# Replacements in a minibinder against a RING-type E3 ubiquitin transferase

The target is a RING-type E3 ubiquitin transferase from Cucurbitaceae.

Target sequence: MSAAAAISGLHCEVWQPQDFSEPSCSSSSSSQFQPPEFFIDFYVSSYATHGDEVISTLRYKNFRQRCDVLTQDSFSWSAISSMLSETNVPYHLQPFFIHQISIRARGIATEPINALSRTIPMVVELMLPEDAMEGSGYGSEPHMGIGSGRASRASIQEMERIEIDGVLSDCVICLDEIGSIGCEIDAVRMPCLHVYHLNCIHKWLELSNRCPLCRFQMPLEEE

Starting binder sequence: SIRYRDVRSVRIEGDRATVTDYDGNSRTWPLSVRRDEAAGTVLAMIRLSDRHWLMVWYPLSPLR

A model of the two together, with the target as the first chain:
Amino acid sequence: MSAAAAISGLHCEVWQPQDFSEPSCSSSSSSQFQPPEFFIDFYVSSYATHGDEVISTLRYKNFRQRCDVLTQDSFSWSAISSMLSETNVPYHLQPFFIHQISIRARGIATEPINALSRTIPMVVELMLPEDAMEGSGYGSEPHMGIGSGRASRASIQEMERIEIDGVLSDCVICLDEIGSIGCEIDAVRMPCLHVYHLNCIHKWLELSNRCPLCRFQMPLEEE
Amino acid sequence: SIRYRDVRSVRIEGDRATVTDYDGNSRTWPLSVRRDEAAGTVLAMIRLSDRHWLMVWYPLSPLR
Repeated sequence: MSAAAAISGLHCEVWQPQDFSEPSCSSSSSSQFQPPEFFIDFYVSSYATHGDEVISTLRYKNFRQRCDVLTQDSFSWSAISSMLSETNVPYHLQPFFIHQISIRARGIATEPINALSRTIPMVVELMLPEDAMEGSGYGSEPHMGIGSGRASRASIQEMERIEIDGVLSDCVICLDEIGSIGCEIDAVRMPCLHVYHLNCIHKWLELSNRCPLCRFQMPLEEE
Repeated sequence: SIRYRDVRSVRIEGDRATVTDYDGNSRTWPLSVRRDEAAGTVLAMIRLSDRHWLMVWYPLSPLR
């Protein structure tokens, strides 16, 4: 299965609303020295098409997330995964959305217009097929808890590094091609035979010991 | 009025969109579409009020 087929029908928009720009000037008087935060309007839509008819079902939730959390690689993926899970975005789609949201949030946070803002409004709009939603009997079980910790470092380091001749497919995490011969970013193959960029799958395995595509389980990290 | 966060579902049919809120109330609106052939998506835009638009994305063709 190609990466394009696995992520077909997905869309992600992340942007800053241009309305009143309600800065925290009119805020409560306590904690006015708190770190900057995003205020996130988070929309997940699932669509179904029947002939010429499209039906889109929307879910909404809001979140507050510190800007430094969402802009640091070590924390942003975990925070975004939490938001995706709270809005029932399926596990196998989370790597794509996490990557998109983290990049665009960092872009927004670094814009000069936001340099002095205490609260940066942000809208996240996700689109996915209705067939992919967890509530459709998709077969997913709880994705948190005991079975969904980070993968052991030994198992990550043992993954087969591969060299790919030319362009084979896109990495489903970053959407960039897998096939940069002799570049600094190596491709790796998981024991389930799915292939990713080293950095992409390494970051994912810090959140979950399961393959993004087939949920193959790597050994869990010991505490 | 219907705000974006109050919308439960949108049914798009031709040049009309039926927007349903969480109380089950439905209203039909005209819509505008923008197609992005490179991304393979359609953006349907529905003006809910003077200040608020509802934007709904879906693919240009069904998934297989």

All structures, and all verdicts on whether binding rises, falls or holds, are computed rather than measured.

## W57F

Trp57, in binder strand 6, rests against the target's His11, Glu13 and Met127. Does W57F weaken or strengthen the association?

It is predicted to weaken it, so the starting design remains the running best. The mutant cannot be placed reliably, but phenylalanine may lack the reach or polar group that this partly polar patch prefers.

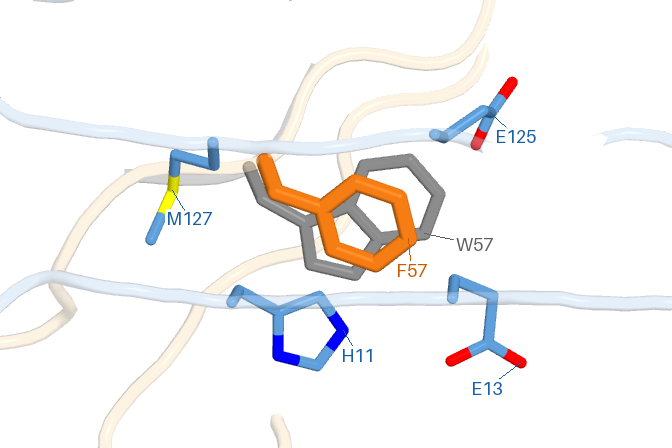
W57F beside target His11, Glu13, Glu125 and Met127, with the old side chain gray, the new one orange and target residues blue. Only one of the repeated predictions is pictured each time, with dashes for its possible hydrogen bonds; a bond that most other predictions lack is treated as absent in the text.

## R11G

Arg11, in binder strand 1, touches target Ile55 and forms a salt bridge with target Glu53. True or false: R11G makes this a weaker binder.

True, as modelled, and Arg11 stays. No dependable pose emerges. Glycine cannot make the salt bridge, and its flexibility may also loosen the strand.

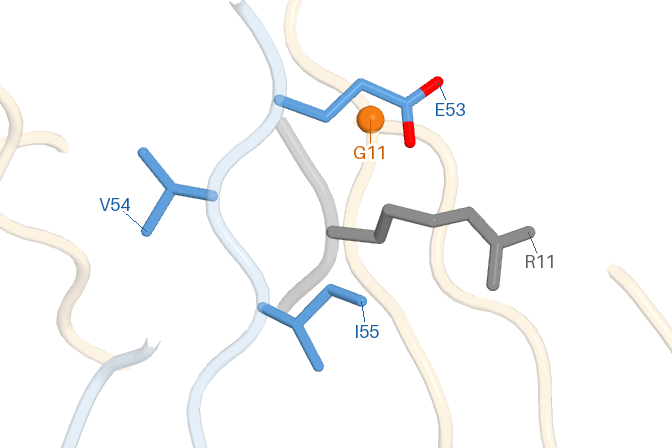
R11G beside target Glu53, Val54 and Ile55.

## M55R

Met55, in binder strand 6, has no consistent target contact. Relative to the running best, is the M55R mutant tighter or looser?

Much tighter, by prediction, and it becomes the running best. Arg55 lies against target Trp15 and forms a salt bridge with target Glu125. Elsewhere, binder Thr41 meets target His11, while binder Leu63 leaves target Pro129. Arginine probably succeeds because its flat, positive tip suits both an aromatic ring and a neighbouring carboxylate.

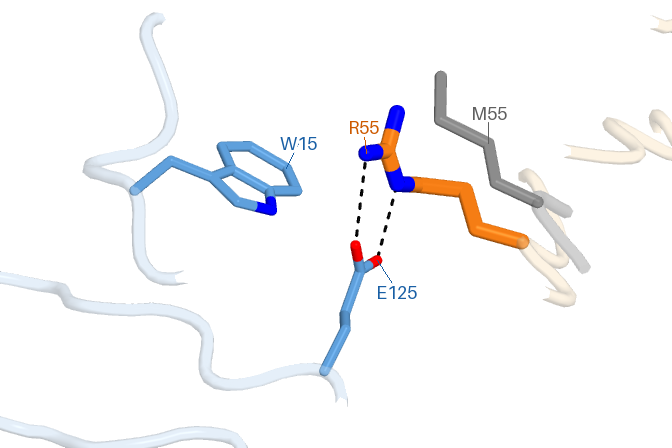
M55R beside target Trp15 and Glu125.

## Y4P

The binder's loop residue Tyr4 leans on target Tyr43. Is this binder improved by Y4P?

It appears so: predicted binding improves, and the replacement is kept. Pro4 still touches Tyr43, while binder Trp57 loses a hydrogen bond to target Glu125 and binder Pro59 leaves target Met127. These contacts do not explain the gain, though proline may usefully stiffen the loop.

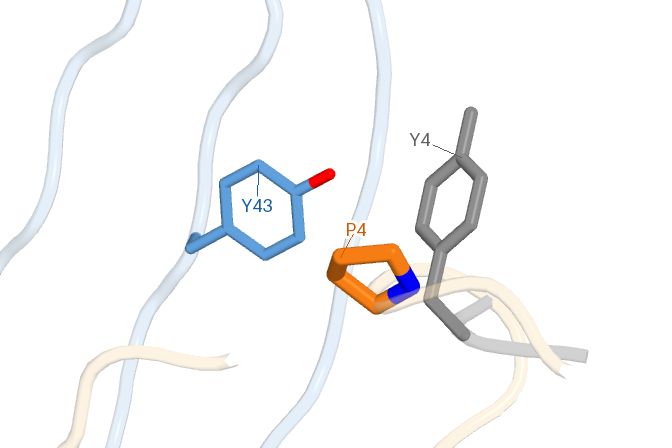
Y4P beside target Tyr43.

## I12Y and P62L

Ile12, in binder strand 1, pairs backbone to backbone with target Val54, and the binder's loop residue Pro62 touches target Thr49. Would a mutant with I12Y and P62L bind more weakly than the running best, or more strongly?

More strongly, the prediction says, and both replacements carry forward. Tyr12 keeps the backbone bond, packs against target Val54 and Ser56, and hydrogen-bonds to that serine. Leu62 spans target Tyr47, Thr49 and Val54. Binder Val56 and Pro59 also gain contact with target Leu58 and Met127, respectively. Fuller coverage around Val54 plausibly helps, but neither replacement can be credited alone.

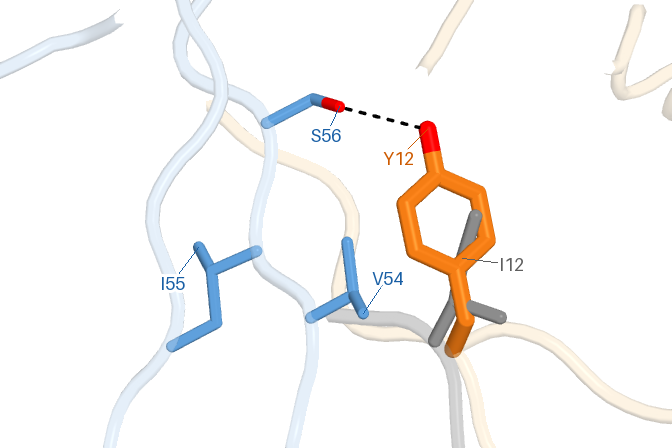
I12Y beside target Val54, Ile55 and Ser56.

## V7F and R55W

The binder's loop residue Val7 touches target Leu58, while its Arg55 engages target Trp15 and Glu125. How do V7F and R55W together affect recognition of the target?

Predicted recognition suffers badly, and both are dropped. No reliable pose is found. Tryptophan forfeits the salt bridge and phenylalanine may crowd Leu58, so either could be responsible.

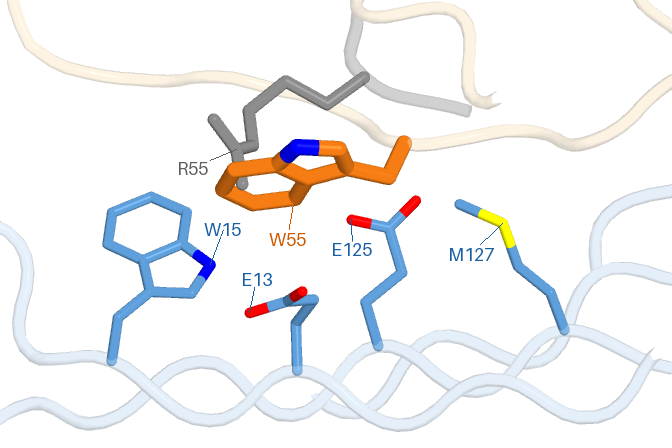
R55W beside target Glu13, Trp15, Glu125 and Met127.

## R5L and Y58V

In the binder, loop residue Arg5 lies against target Tyr60, and Tyr58 of strand 6 against target Val54. Do R5L and Y58V weaken or strengthen the association?

They weaken it in the prediction, and neither is kept. Leu5 still meets Tyr60, but Val58 only grazes target Val54, Ser56 and Met127. Binder Pro4 leaves target Tyr43, although binder Trp57 regains its bond to target Glu125. Losing the ring, the positive charge or both may account for the decline.

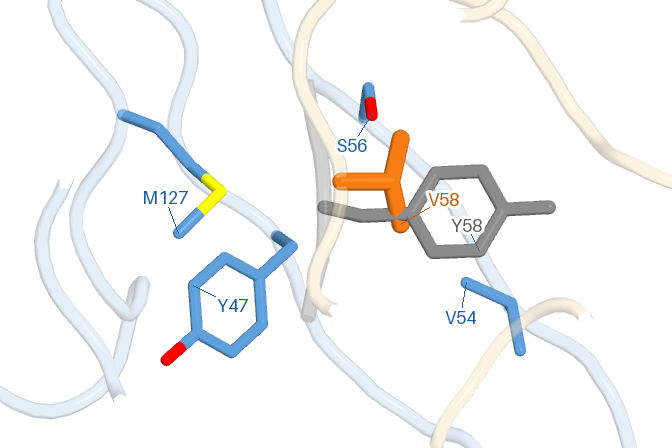
Y58V beside target Tyr47, Val54, Ser56 and Met127.

## V56E

Val56, in binder strand 6, contacts target Leu58. True or false: V56E makes this a weaker binder.

False; computed binding hardly shifts, and Val56 stays. Glu56 hydrogen-bonds to target Ser45 and Ser56 and touches target Met127, while binder Tyr58 and Leu63 add packing. However, binder Tyr12 lets go of target Ser56, and binder Thr41 of target His11. Gains and losses seem to cancel.

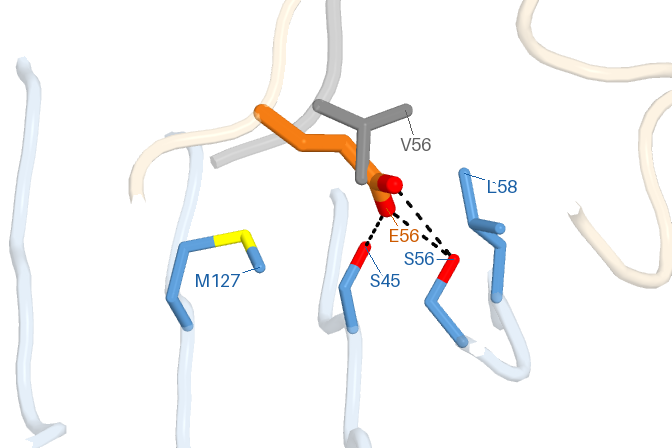
V56E beside target Ser45, Ser56, Leu58 and Met127.

## R5D

The binder's loop residue Arg5 touches target Tyr60, and in the starting design it also formed a salt bridge with target Asp41. Is the R5D mutant tighter or looser than the running best?

Far looser, as modelled, so Arg5 remains. Asp5 still touches Tyr60, and binder Pro4 and His52 join it there. However, binder Tyr22 and Val56 lose target Leu58, and binder Thr41 loses target His11. A negative charge near Asp41 may push the binder into a poorer position.

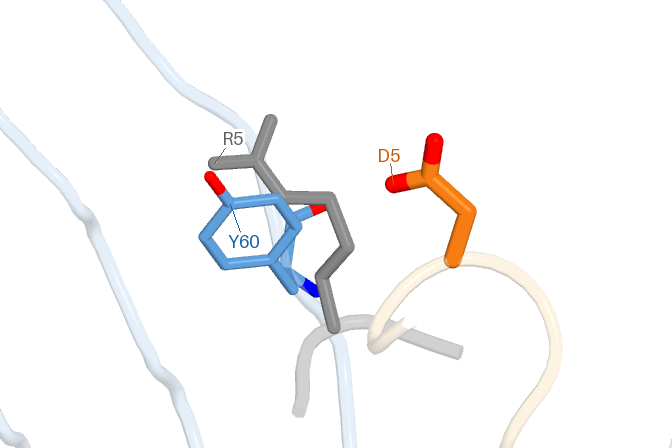
R5D beside target Tyr60, with the old binder laid onto the new pose.

## S9L

Ser9, in binder strand 1, only brushes target Ser56, Thr57 and Leu58. Is this binder improved by S9L?

It appears not; predicted binding is about the same, and Ser9 stays. Leu9 does settle against target Ile55 and Thr57, but perhaps that contact is too exposed to add much.

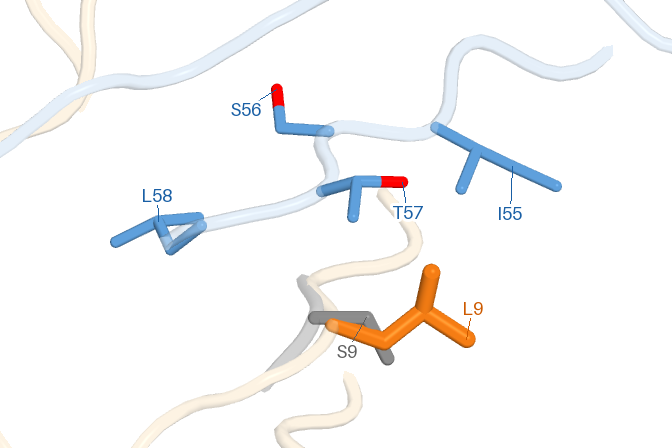
S9L beside target Ile55, Ser56, Thr57 and Leu58.

## Y58F

Tyr58, in binder strand 6, rests on target Val54. Would the Y58F mutant bind more weakly than the running best, or more strongly?

Probably neither; the predictions are roughly equal, and Tyr58 is retained. Phe58 keeps the Val54 contact, and binder Trp57 gains a hydrogen bond to target Glu125. The hydroxyl therefore looks dispensable, with the ring supplying the packing.

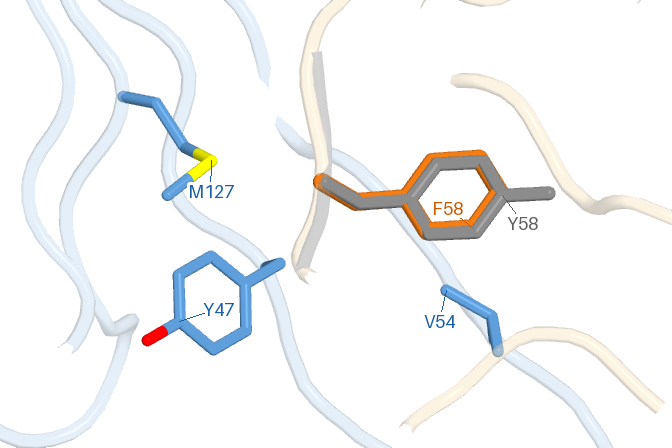
Y58F beside target Tyr47, Val54 and Met127.

## R8Q and P59L

Arg8, in binder strand 1, shares a backbone hydrogen bond with target Leu58. Pro59, in binder strand 6, contacts target Tyr47 and Met127. What do R8Q and P59L do to recognition?

It is predicted to suffer greatly, and both are discarded. Gln8 preserves the backbone bond, whereas Leu59 keeps Tyr47 but trades Met127 for target Gly9. Suspicion falls on losing the compact, rigid proline, although this mutant does not isolate it.

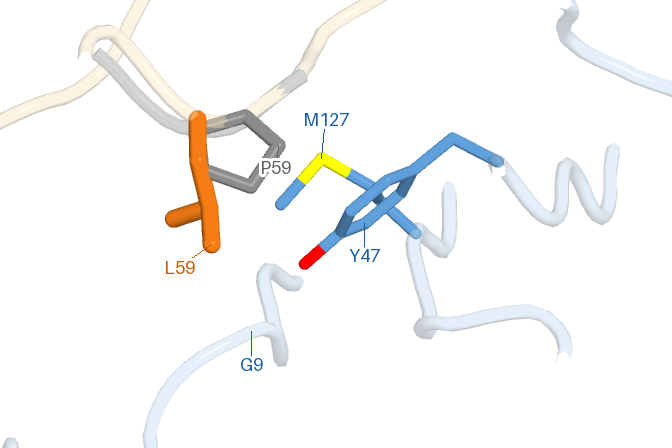
P59L beside target Gly9, Tyr47 and Met127.

## R8M

Binder Arg8 holds target Leu58 through the backbone of strand 1. Does R8M weaken or strengthen the association?

It does neither in the prediction, and Arg8 stays. Met8 makes the same bond, and binder Thr41 picks up target Met127. A backbone contact presumably depends little on the side chain.

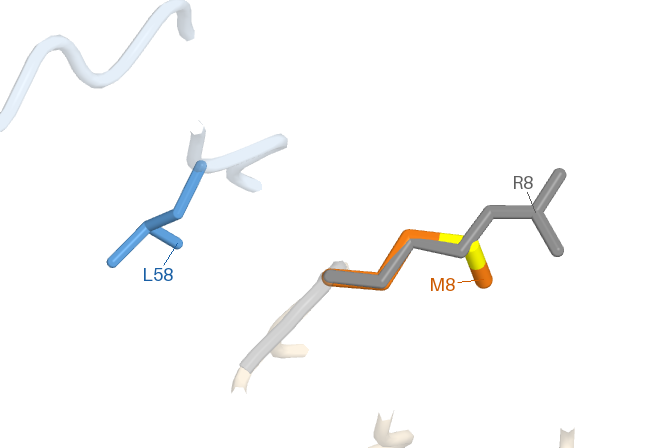
R8M beside target Leu58.

## V7R and L62F

In the binder's loops, Val7 touches target Leu58, and Leu62 covers target Tyr47, Thr49 and Val54. True or false: V7R with L62F makes this a weaker binder.

True; predicted binding is far weaker, and the running best stands. Without a trustworthy pose, the cause is uncertain. Arginine may bring charge against a hydrophobic residue, or phenylalanine may fit poorly where leucine sat.

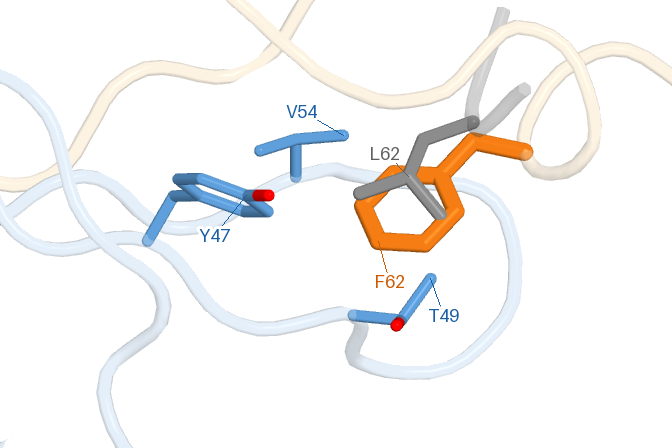
L62F beside target Tyr47, Thr49 and Val54.

## R8E and W57Y

Binder Arg8 pairs with the backbone of target Leu58, and binder Trp57 covers target His11, Glu13 and Met127. Is a mutant with R8E and W57Y tighter or looser than the running best?

Neither; computed affinity is about level, and the pair is not adopted. Glu8 retains the backbone bond, Tyr57 keeps tryptophan's partners and adds target Glu125, and binder Thr41 reaches Met127. Tyrosine's polar ring may supply what phenylalanine lacked, though the rest of the binder also differs between those mutants.

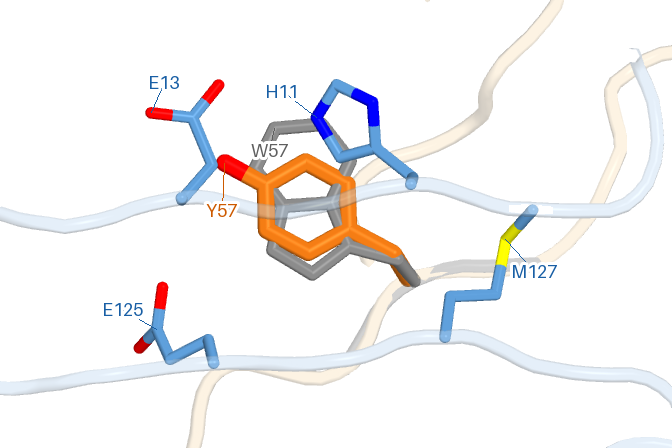
W57Y beside target His11, Glu13, Glu125 and Met127.

## What this target wants from a binder

The overall best design carries Y4P, I12Y, M55R and P62L, and is predicted to bind far better than the start.

Its sequence: SIRPRDVRSVRYEGDRATVTDYDGNSRTWPLSVRRDEAAGTVLAMIRLSDRHWLRVWYPLSLLR

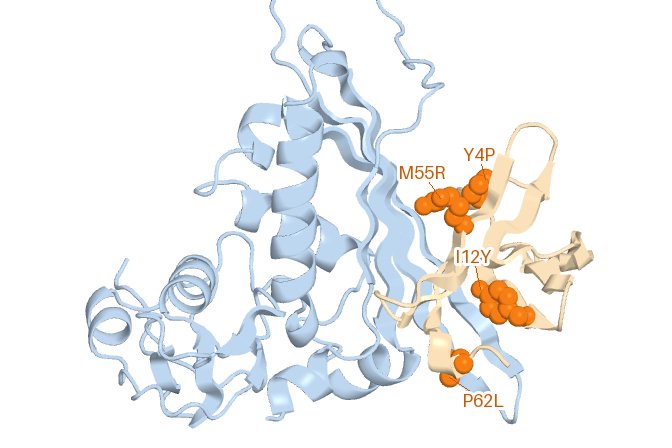
The final complex, with the target pale blue, the binder pale orange and side chains that differ from the start as orange spheres.

The predictions favor a binder strand whose positions 8, 10 and 12 pair with the backbone of target Leu58, Ser56 and Val54. They favor arginine at binder position 11, facing target Glu53, and especially at 55, facing target Trp15 and Glu125.

Around these, the preferred binder has proline at 4, tryptophan or perhaps tyrosine at 57, an aromatic ring at 58, and Tyr12 with Leu62 around target Val54. Binder positions 8, 9 and 56 tolerate some change without benefit.

The predictions argue against aspartate at binder position 5, glycine at 11 and phenylalanine at 57. They also suggest keeping binder Val7, Pro59 and Leu62 rather than enlarging them, although that evidence comes only from paired replacements.